The starting design is an 83-residue minibinder that lays its second helix across a largely helical face of the target, a PIN domain-containing protein from the TACK group, with its fourth helix alongside.

Target sequence: MPSQMKRRFVDSNIFIYILLKDPRYGTACLRMLERIEKGEDEGVTSTLVVSQVIAHLARRGKDEAIKLFIDYIQEAGIAVMETTFLDFVEAVAEMNRLNLSCSMWDDLVLACQMRRGKVQEIYTNDRDFEKIGWVKPIFP

Starting binder: MTNKELAKELLKKGKEIDKNGQKMSFTERFVAKASAQAIIDDDEEDEETKNMMKETKKFVKEHPDESKELYIIFKEYYEKKKN

Here is the predicted structure of the unmutated complex.
């Protein structure tokens, strides 16, 4: 067994910055994925993140990038959690309890998935995760 | 360096790669192909540059075990643009 690997959830914007060649964040996002491939981190994501990436690319007409992403995710060694109805129920409950904007609903779904999967850290460029107390964002 | 200059460098290097070239990791292949595809999809890019990137993408797909130098060229290009 590998020794101490940190479990890190991977948000959609990490993949998107690489797929769309973002000059500000692409290199840092690459380094995050390289840590996962090398076994330095244990990568986790979810079907909601997969859907967010596909939807983003589809709205921009990037059919080939979608194919590249799906091929990558199938073999990247990143665990893909299913998204359940209870994830949404819990996210809405946390939205109300924390008095957070409904615009954060999908961040809250991911945060609830992280808690269910016992993952505390998330690779993301979304600073709204700082508002969710059990989640530690790691920015690119 | 322009995207055309990058594409020319990638094709020149591809011609020099032989069976002694180094293997790309799975992430490196993903990034190289995604980077090429982003240029192919850029409406403002000229057709010659797009065609050179399609050729590069094809080479990476067909020769992943020998083509790590192409990934290094992409990586250096993007790191320089960040500065």
């Amino acid at each position: 067994m590998p020794s101490q690997m940190k479990r890190r959830f991977v948000d959609s914007n990490i993949f998107i910055y690489i797929l769309l060649k973002d000059p500000r964040y692409g290199t840092a996002c690459l380094r995050m994925l390289e840590r996962i491939e090398k076994g330095e981190d244990e990568g986790v994501t979810s079907t909601l993140v997969v859907s967010q990436v596909i939807a983003h690319l589809a709205r921009r007409g990037k059919d080939e990038a979608i194919k590249l992403f799906i091929d990558y995710i199938q073999e990247a060694g990143i665990a893909v959690m299913e998204t359940t109805f209870l994830d949404f129920v819990e996210a809405v409950a946390e939205m109300n309890r924390l008095n957070l904007s409904c615009s954060m609903w999908d961040d809250l779904v991911l945060a609830c998935q992280m808690r269910r999967g016992k993952v505390q850290e998330i690779y993301t460029n979304d600073r709204d995760f700082e508002k969710i107390g059990w989640v530690k964002p790691i920015f690119p | 360096m322009t995207n055309k200059e990058l594409a020319k460098e990638l094709l020149k290097k591809g011609k020099e790669i032989d069976k002694n070239g180094q293997k790309m990791s799975f992430t490196e292949r993903f990034v190289a192909k995604a980077s090429a595809q982003a240029i192919i999809d850029d409406d403002e890019e000229d057709e010659e540059t797009k065609n050179m990137m399609k050729e590069t993408k094809k080479f990476v797909k067909e020769h992943p075990d020998e083509s790590k130098e192409l990934y290094i060229i992409f990586k250096e290009y993007y790191e320089k643009k960040k500065n």

On helix 2, the binder's Phe26, Thr27, Phe30 and Val31 meet a hydrophobic patch that includes the target's Ile18, Leu19, Leu30, Leu33 and Tyr72. Charged target residues border it, among them Lys21, Glu34, Glu37, Lys62 and Glu64. The structures and binding changes described here are computational predictions, not experimental observations. Each candidate is built on the best design so far, the template, and compared with it.

The first candidate, F26N/Y71N, ranks far worse. In the template, Phe26 rests against the target's Tyr72, Glu75 and Ala76, while Tyr71 on helix 4 touches target Leu30 and hydrogen-bonds to Glu34. With two small, polar asparagines, the binder has no reliable placement. Lost aromatic surface is a plausible cause, though either change could be responsible.

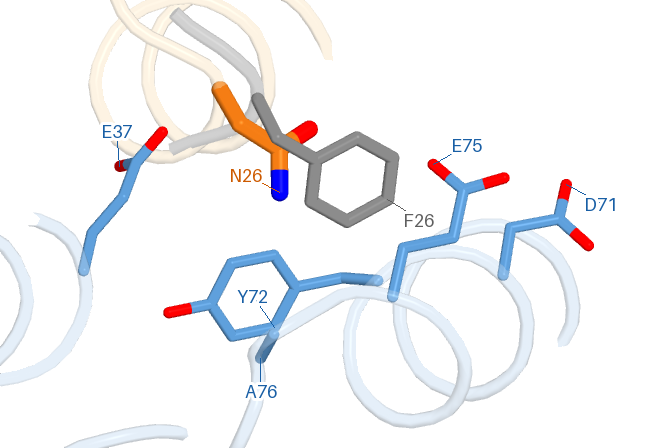
F26N near target Glu37, Tyr72, Glu75 and Ala76, with the old side chain gray, the new one orange and target residues blue. Only one of the repeated predictions is pictured each time, with dashes for its possible hydrogen bonds; only those that persist from model to model count as bonds in the text.

With A34M/D41Y, the modelled interaction gets much weaker. Both sites are on helix 2, where Ala34 touches target Leu19 and Asp41 lies against target Lys62. The larger replacements may crowd the interface, and a negative charge beside the lysine disappears, but the predicted complex is too uncertain to check either idea.

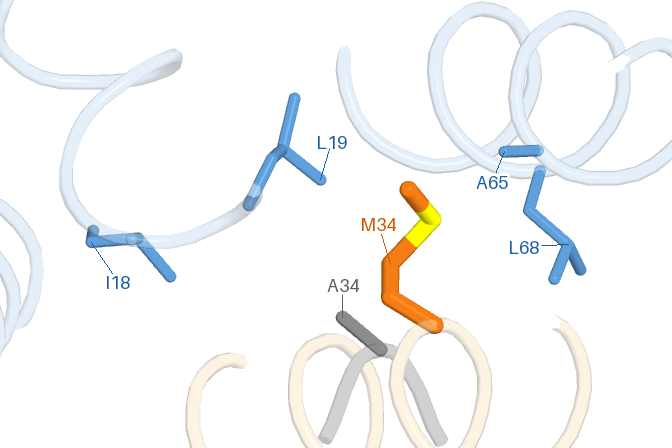
A34M among target Ile18, Leu19, Ala65 and Leu68.

Y71D/E79D makes predicted affinity fall sharply, leaving no dependable binding arrangement. Glu79 on helix 4 only grazes target Thr27 and Arg31, so suspicion falls more on position 71. Aspartate there would give up the ring against target Leu30 and bring negative charge near Glu34.

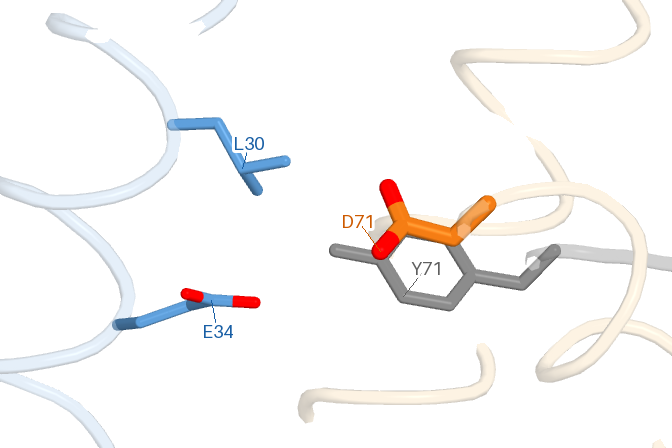
Y71D laid onto the template's pose, beside target Leu30 and Glu34.

T27W/A34F also ranks far worse. The template's Thr27 touches target Leu33 and hydrogen-bonds to Glu37, and Ala34 sits against target Leu19. Two bulky rings may be more than this face of helix 2 can accommodate, although their contacts cannot be trusted in such an unsettled model.

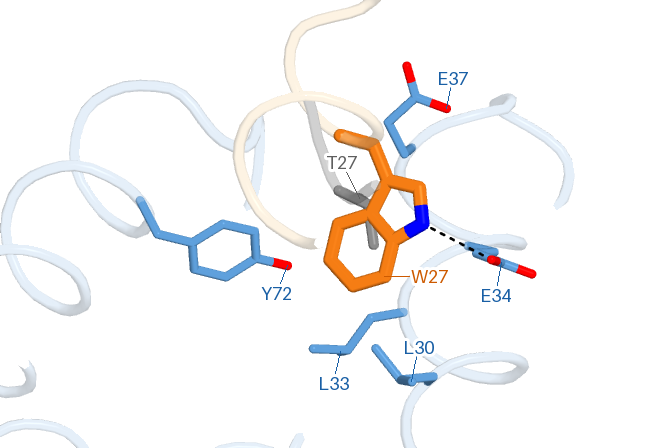
T27W among target Leu30, Leu33, Glu34, Glu37 and Tyr72.

With T27L, predicted affinity rises sharply. Leucine gives up threonine's side-chain hydrogen bond to target Glu37 but keeps the backbone one, and its contacts spread from Leu33 to Leu30, Glu34, Glu37 and Tyr72. It appears to fill a partly hydrophobic pocket that threonine underfills. Elsewhere, binder Ser35 gains a hydrogen bond to target Lys21 and binder Lys75 a salt bridge to target Glu34, while binder Phe26 loses some contact. This candidate becomes the template.

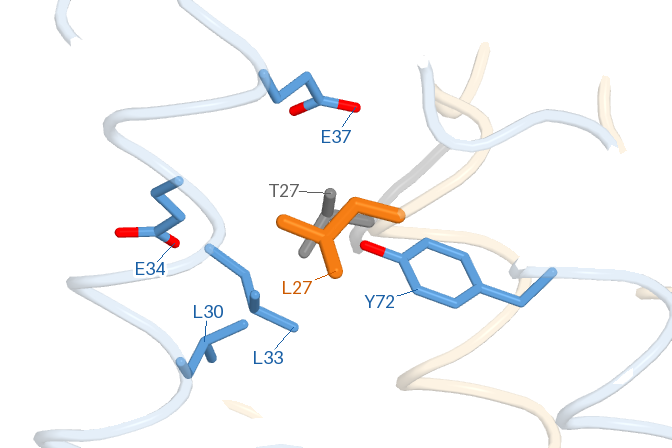
T27L among target Leu30, Leu33, Glu34, Glu37 and Tyr72.

F30L causes the modelled interface to deteriorate badly. In the template, Phe30 reaches from helix 2 to the target's Leu19, Leu68 and Tyr72, but with leucine the binder finds no convincing position. Hydrophobicity alone seems insufficient here, and the ring's size and flat shape probably matter.

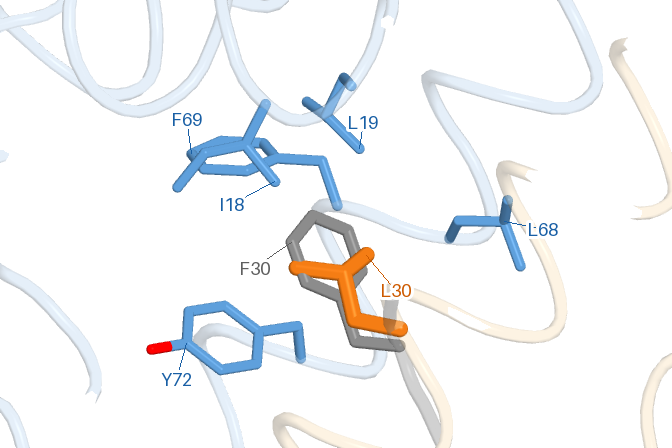
F30L with target Ile18, Leu19, Leu68, Phe69 and Tyr72.

At the same position, F30P ranks far worse and yields no trustworthy complex. Proline removes the ring that spans those target residues. It also lacks the backbone amide hydrogen used in helical hydrogen bonding, so it may distort helix 2.

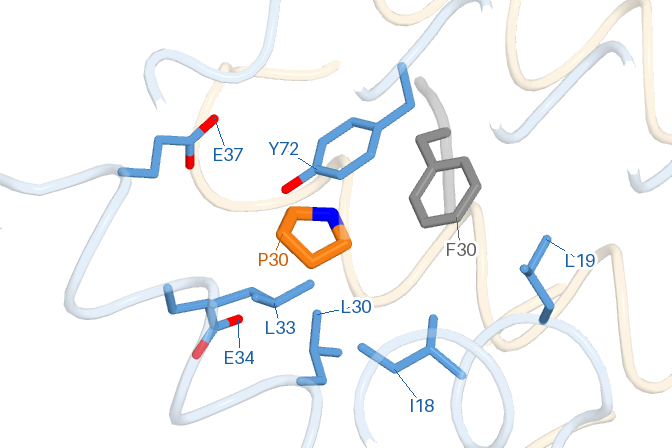
F30P laid onto the template's pose, with target Ile18, Leu19, Leu30 and Tyr72.

V31Y makes the modelled interaction much stronger. Valine at this helix 2 site touches only target Leu30. Tyrosine keeps that contact, extends to Ile18 and hydrogen-bonds to Lys21, and binder Lys75 also settles against target Leu30. A ring with a polar tip seems well matched to the boundary between hydrophobic patch and charged rim. The change is carried forward.

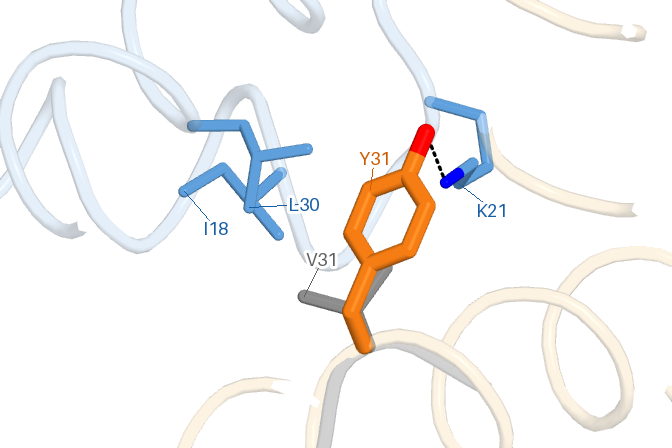
V31Y beside target Ile18, Lys21 and Leu30.

Predicted affinity decreases steeply with S35Y. Serine's hydrogen bond to target Lys21 gives way to simple packing, and binder Tyr31, one helical turn away, loses its own hydrogen bond to that lysine. A second large ring probably disrupts a polar arrangement that the small serine allows.

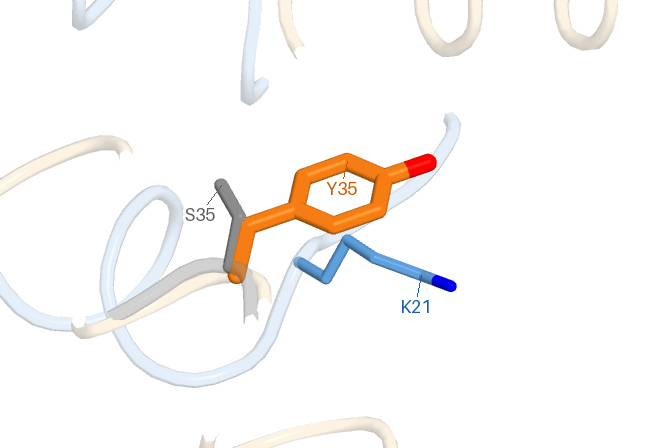
S35Y next to target Lys21.

The pair F26V/K82A ranks better. By now binder Phe26 contacts only target Glu75, whereas valine touches both Tyr72 and Glu75, and binder Arg29 gains a salt bridge to Glu75. In the binder's terminal loop, alanine removes a positive charge near target Arg31 and just brushes Pro23 and Thr27. Better fit, less repulsion or both could explain the gain, and both changes enter the template.

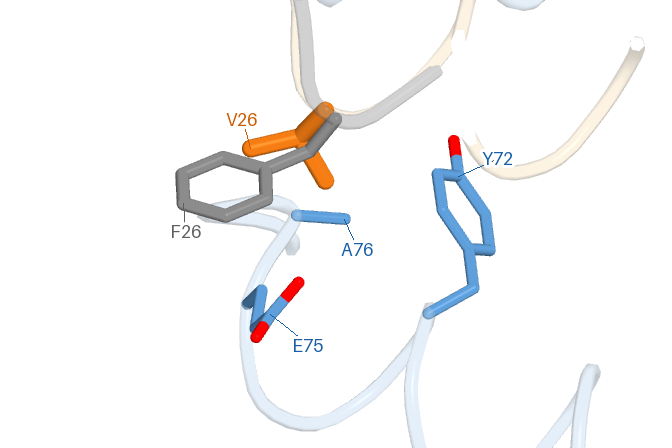
F26V beside target Tyr72, Glu75 and Ala76.

With D41H, the modelled interaction gets much weaker. Histidine lies against target Lys62 just as aspartate does, so the contacts alone do not explain the result. One reasonable inference is that the lysine favors a negative neighbor, which a mostly neutral histidine cannot supply.

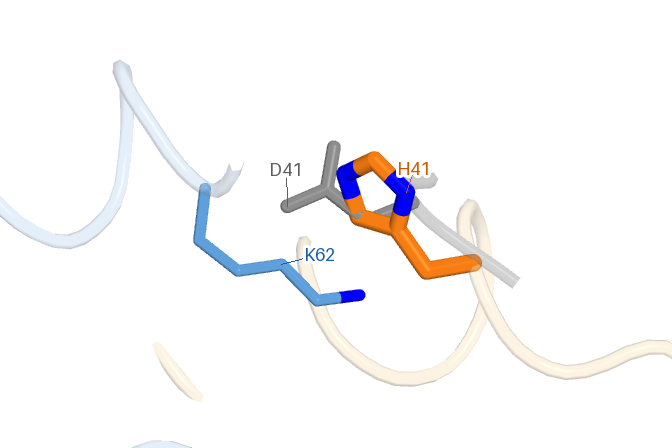
D41H next to target Lys62.

Predicted affinity falls with Q37K/N83F. Gln37 on helix 2 touches target Glu64 and Leu68, while lysine keeps only Glu64 and forms no salt bridge despite its opposite charge. Binder Asp41 also loses contact with target Lys62. At the binder's tail, Phe83 retains the backbone hydrogen bond to target Pro23 and adds packing against Pro23 and Arg24, apparently without making up for the losses.

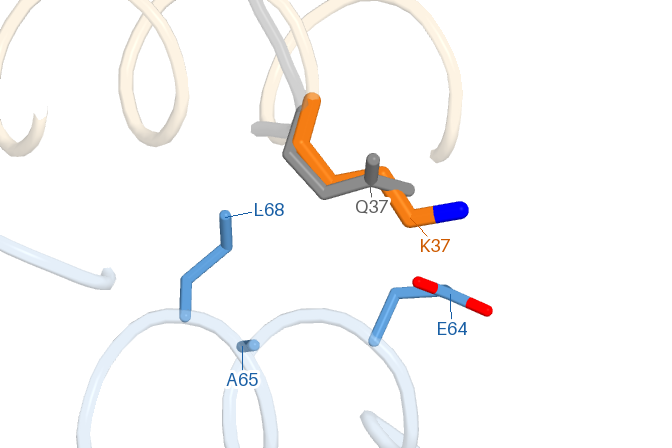
Q37K near target Glu64, Ala65 and Leu68.

Under Q37Y/K75G, the modelled interface deteriorates greatly. Tyrosine preserves glutamine's contacts with target Glu64 and Leu68, but glycine loses both the packing against Leu30 and the salt bridge to Glu34, and may loosen helix 4. Other contacts shift both ways: binder Asp41 gains a salt bridge to target Lys62, while binder Lys57 and Tyr71 lose their polar links to target Glu64 and Glu34, respectively. Removing Lys75 is a likely contributor, though it is not tested alone.

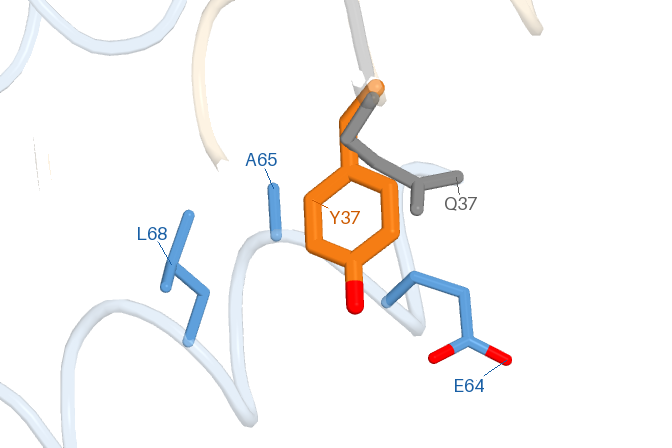
Q37Y near target Glu64, Ala65 and Leu68.

F30E ranks far worse, and the binder's placement becomes unreliable. Glutamate would put a charge where phenylalanine meets target Leu19, Leu68 and Tyr72. Burying a carboxylate without a partner is generally costly, and this replacement, like leucine and proline, lacks the ring.

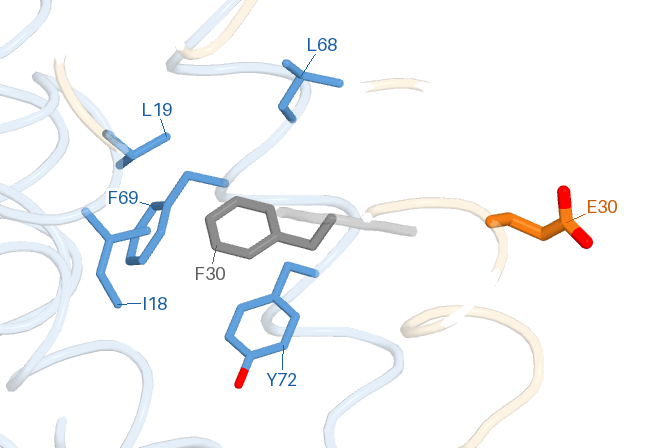
F30E laid onto the template's pose, with target Leu19, Leu68, Phe69 and Tyr72.

Y31I/S35D brings a large decrease in predicted affinity. Isoleucine keeps tyrosine's contact with target Leu30 but misses Ile18, much like the original valine, and binder Lys75 slips off Leu30. Aspartate exchanges serine's hydrogen bond to target Lys21 for a salt bridge. The new charge pair may not repay the lost packing, or may itself be unfavorable.

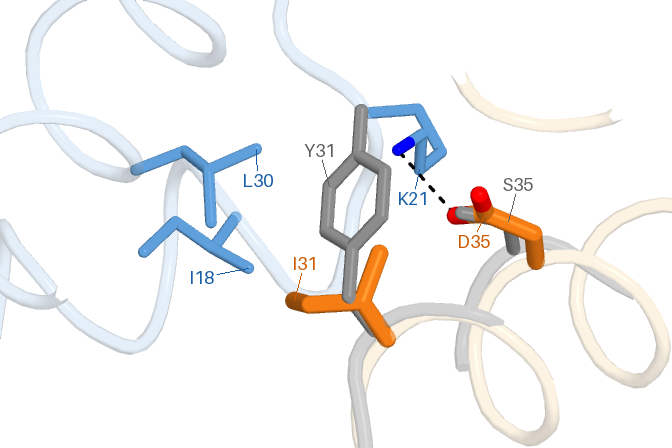
Y31I and S35D with target Ile18, Lys21 and Leu30.

With Y78F, the modelled interaction gets far weaker. This helix 4 residue loses only its hydroxyl, its ring still leans on target Lys21, and binder Glu79 even gains contact with target Thr27. The contacts offer no clear explanation for so large a drop.

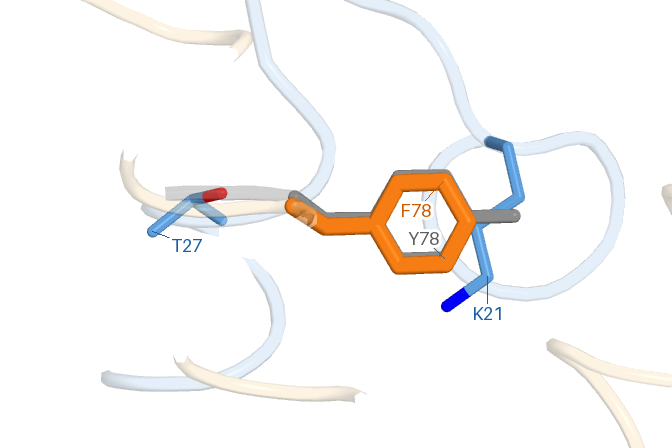
Y78F near target Lys21 and Thr27.

The best design of the series carries F26V/T27L/V31Y/K82A and ranks far better than the start.

Final binder: MTNKELAKELLKKGKEIDKNGQKMSVLERFYAKASAQAIIDDDEEDEETKNMMKETKKFVKEHPDESKELYIIFKEYYEKKAN

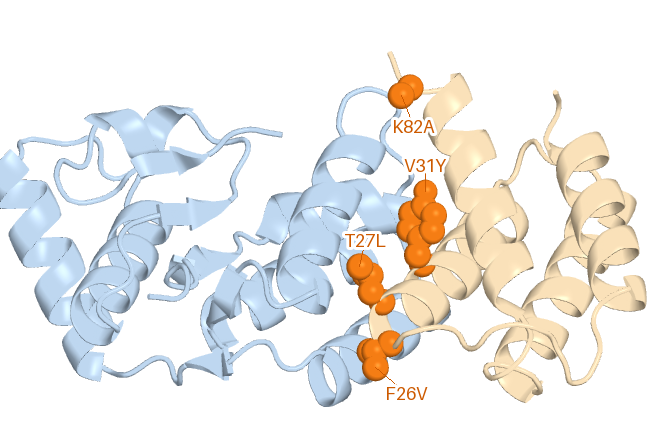
The final complex, with the target pale blue, the binder pale orange and side chains that differ from the start as orange spheres.

Against this target, the predictions favor a closely fitted hydrophobic center on binder helix 2. That means leucine at 27 for the pocket around target Leu30, Leu33 and Tyr72, phenylalanine at 30 across Leu19, Leu68 and Tyr72, and tyrosine at 31 to reach both Ile18 and Leu30. Valine at 26 and alanine at 82 are favored as a pair.

Around that center, they favor polar partners on the binder: a small serine at 35 for target Lys21, glutamine at 37 for Glu64 and Leu68, and aspartate at 41 beside Lys62. On helix 4, they support keeping Tyr78 against target Lys21, and Tyr71 and Lys75 facing target Glu34, though the evidence for 37, 71 and 75 comes only from paired changes. They argue against removing the ring at 30, the charge at 41 or the hydroxyl at 78, and against adding bulk at 35 or, less certainly, at 34.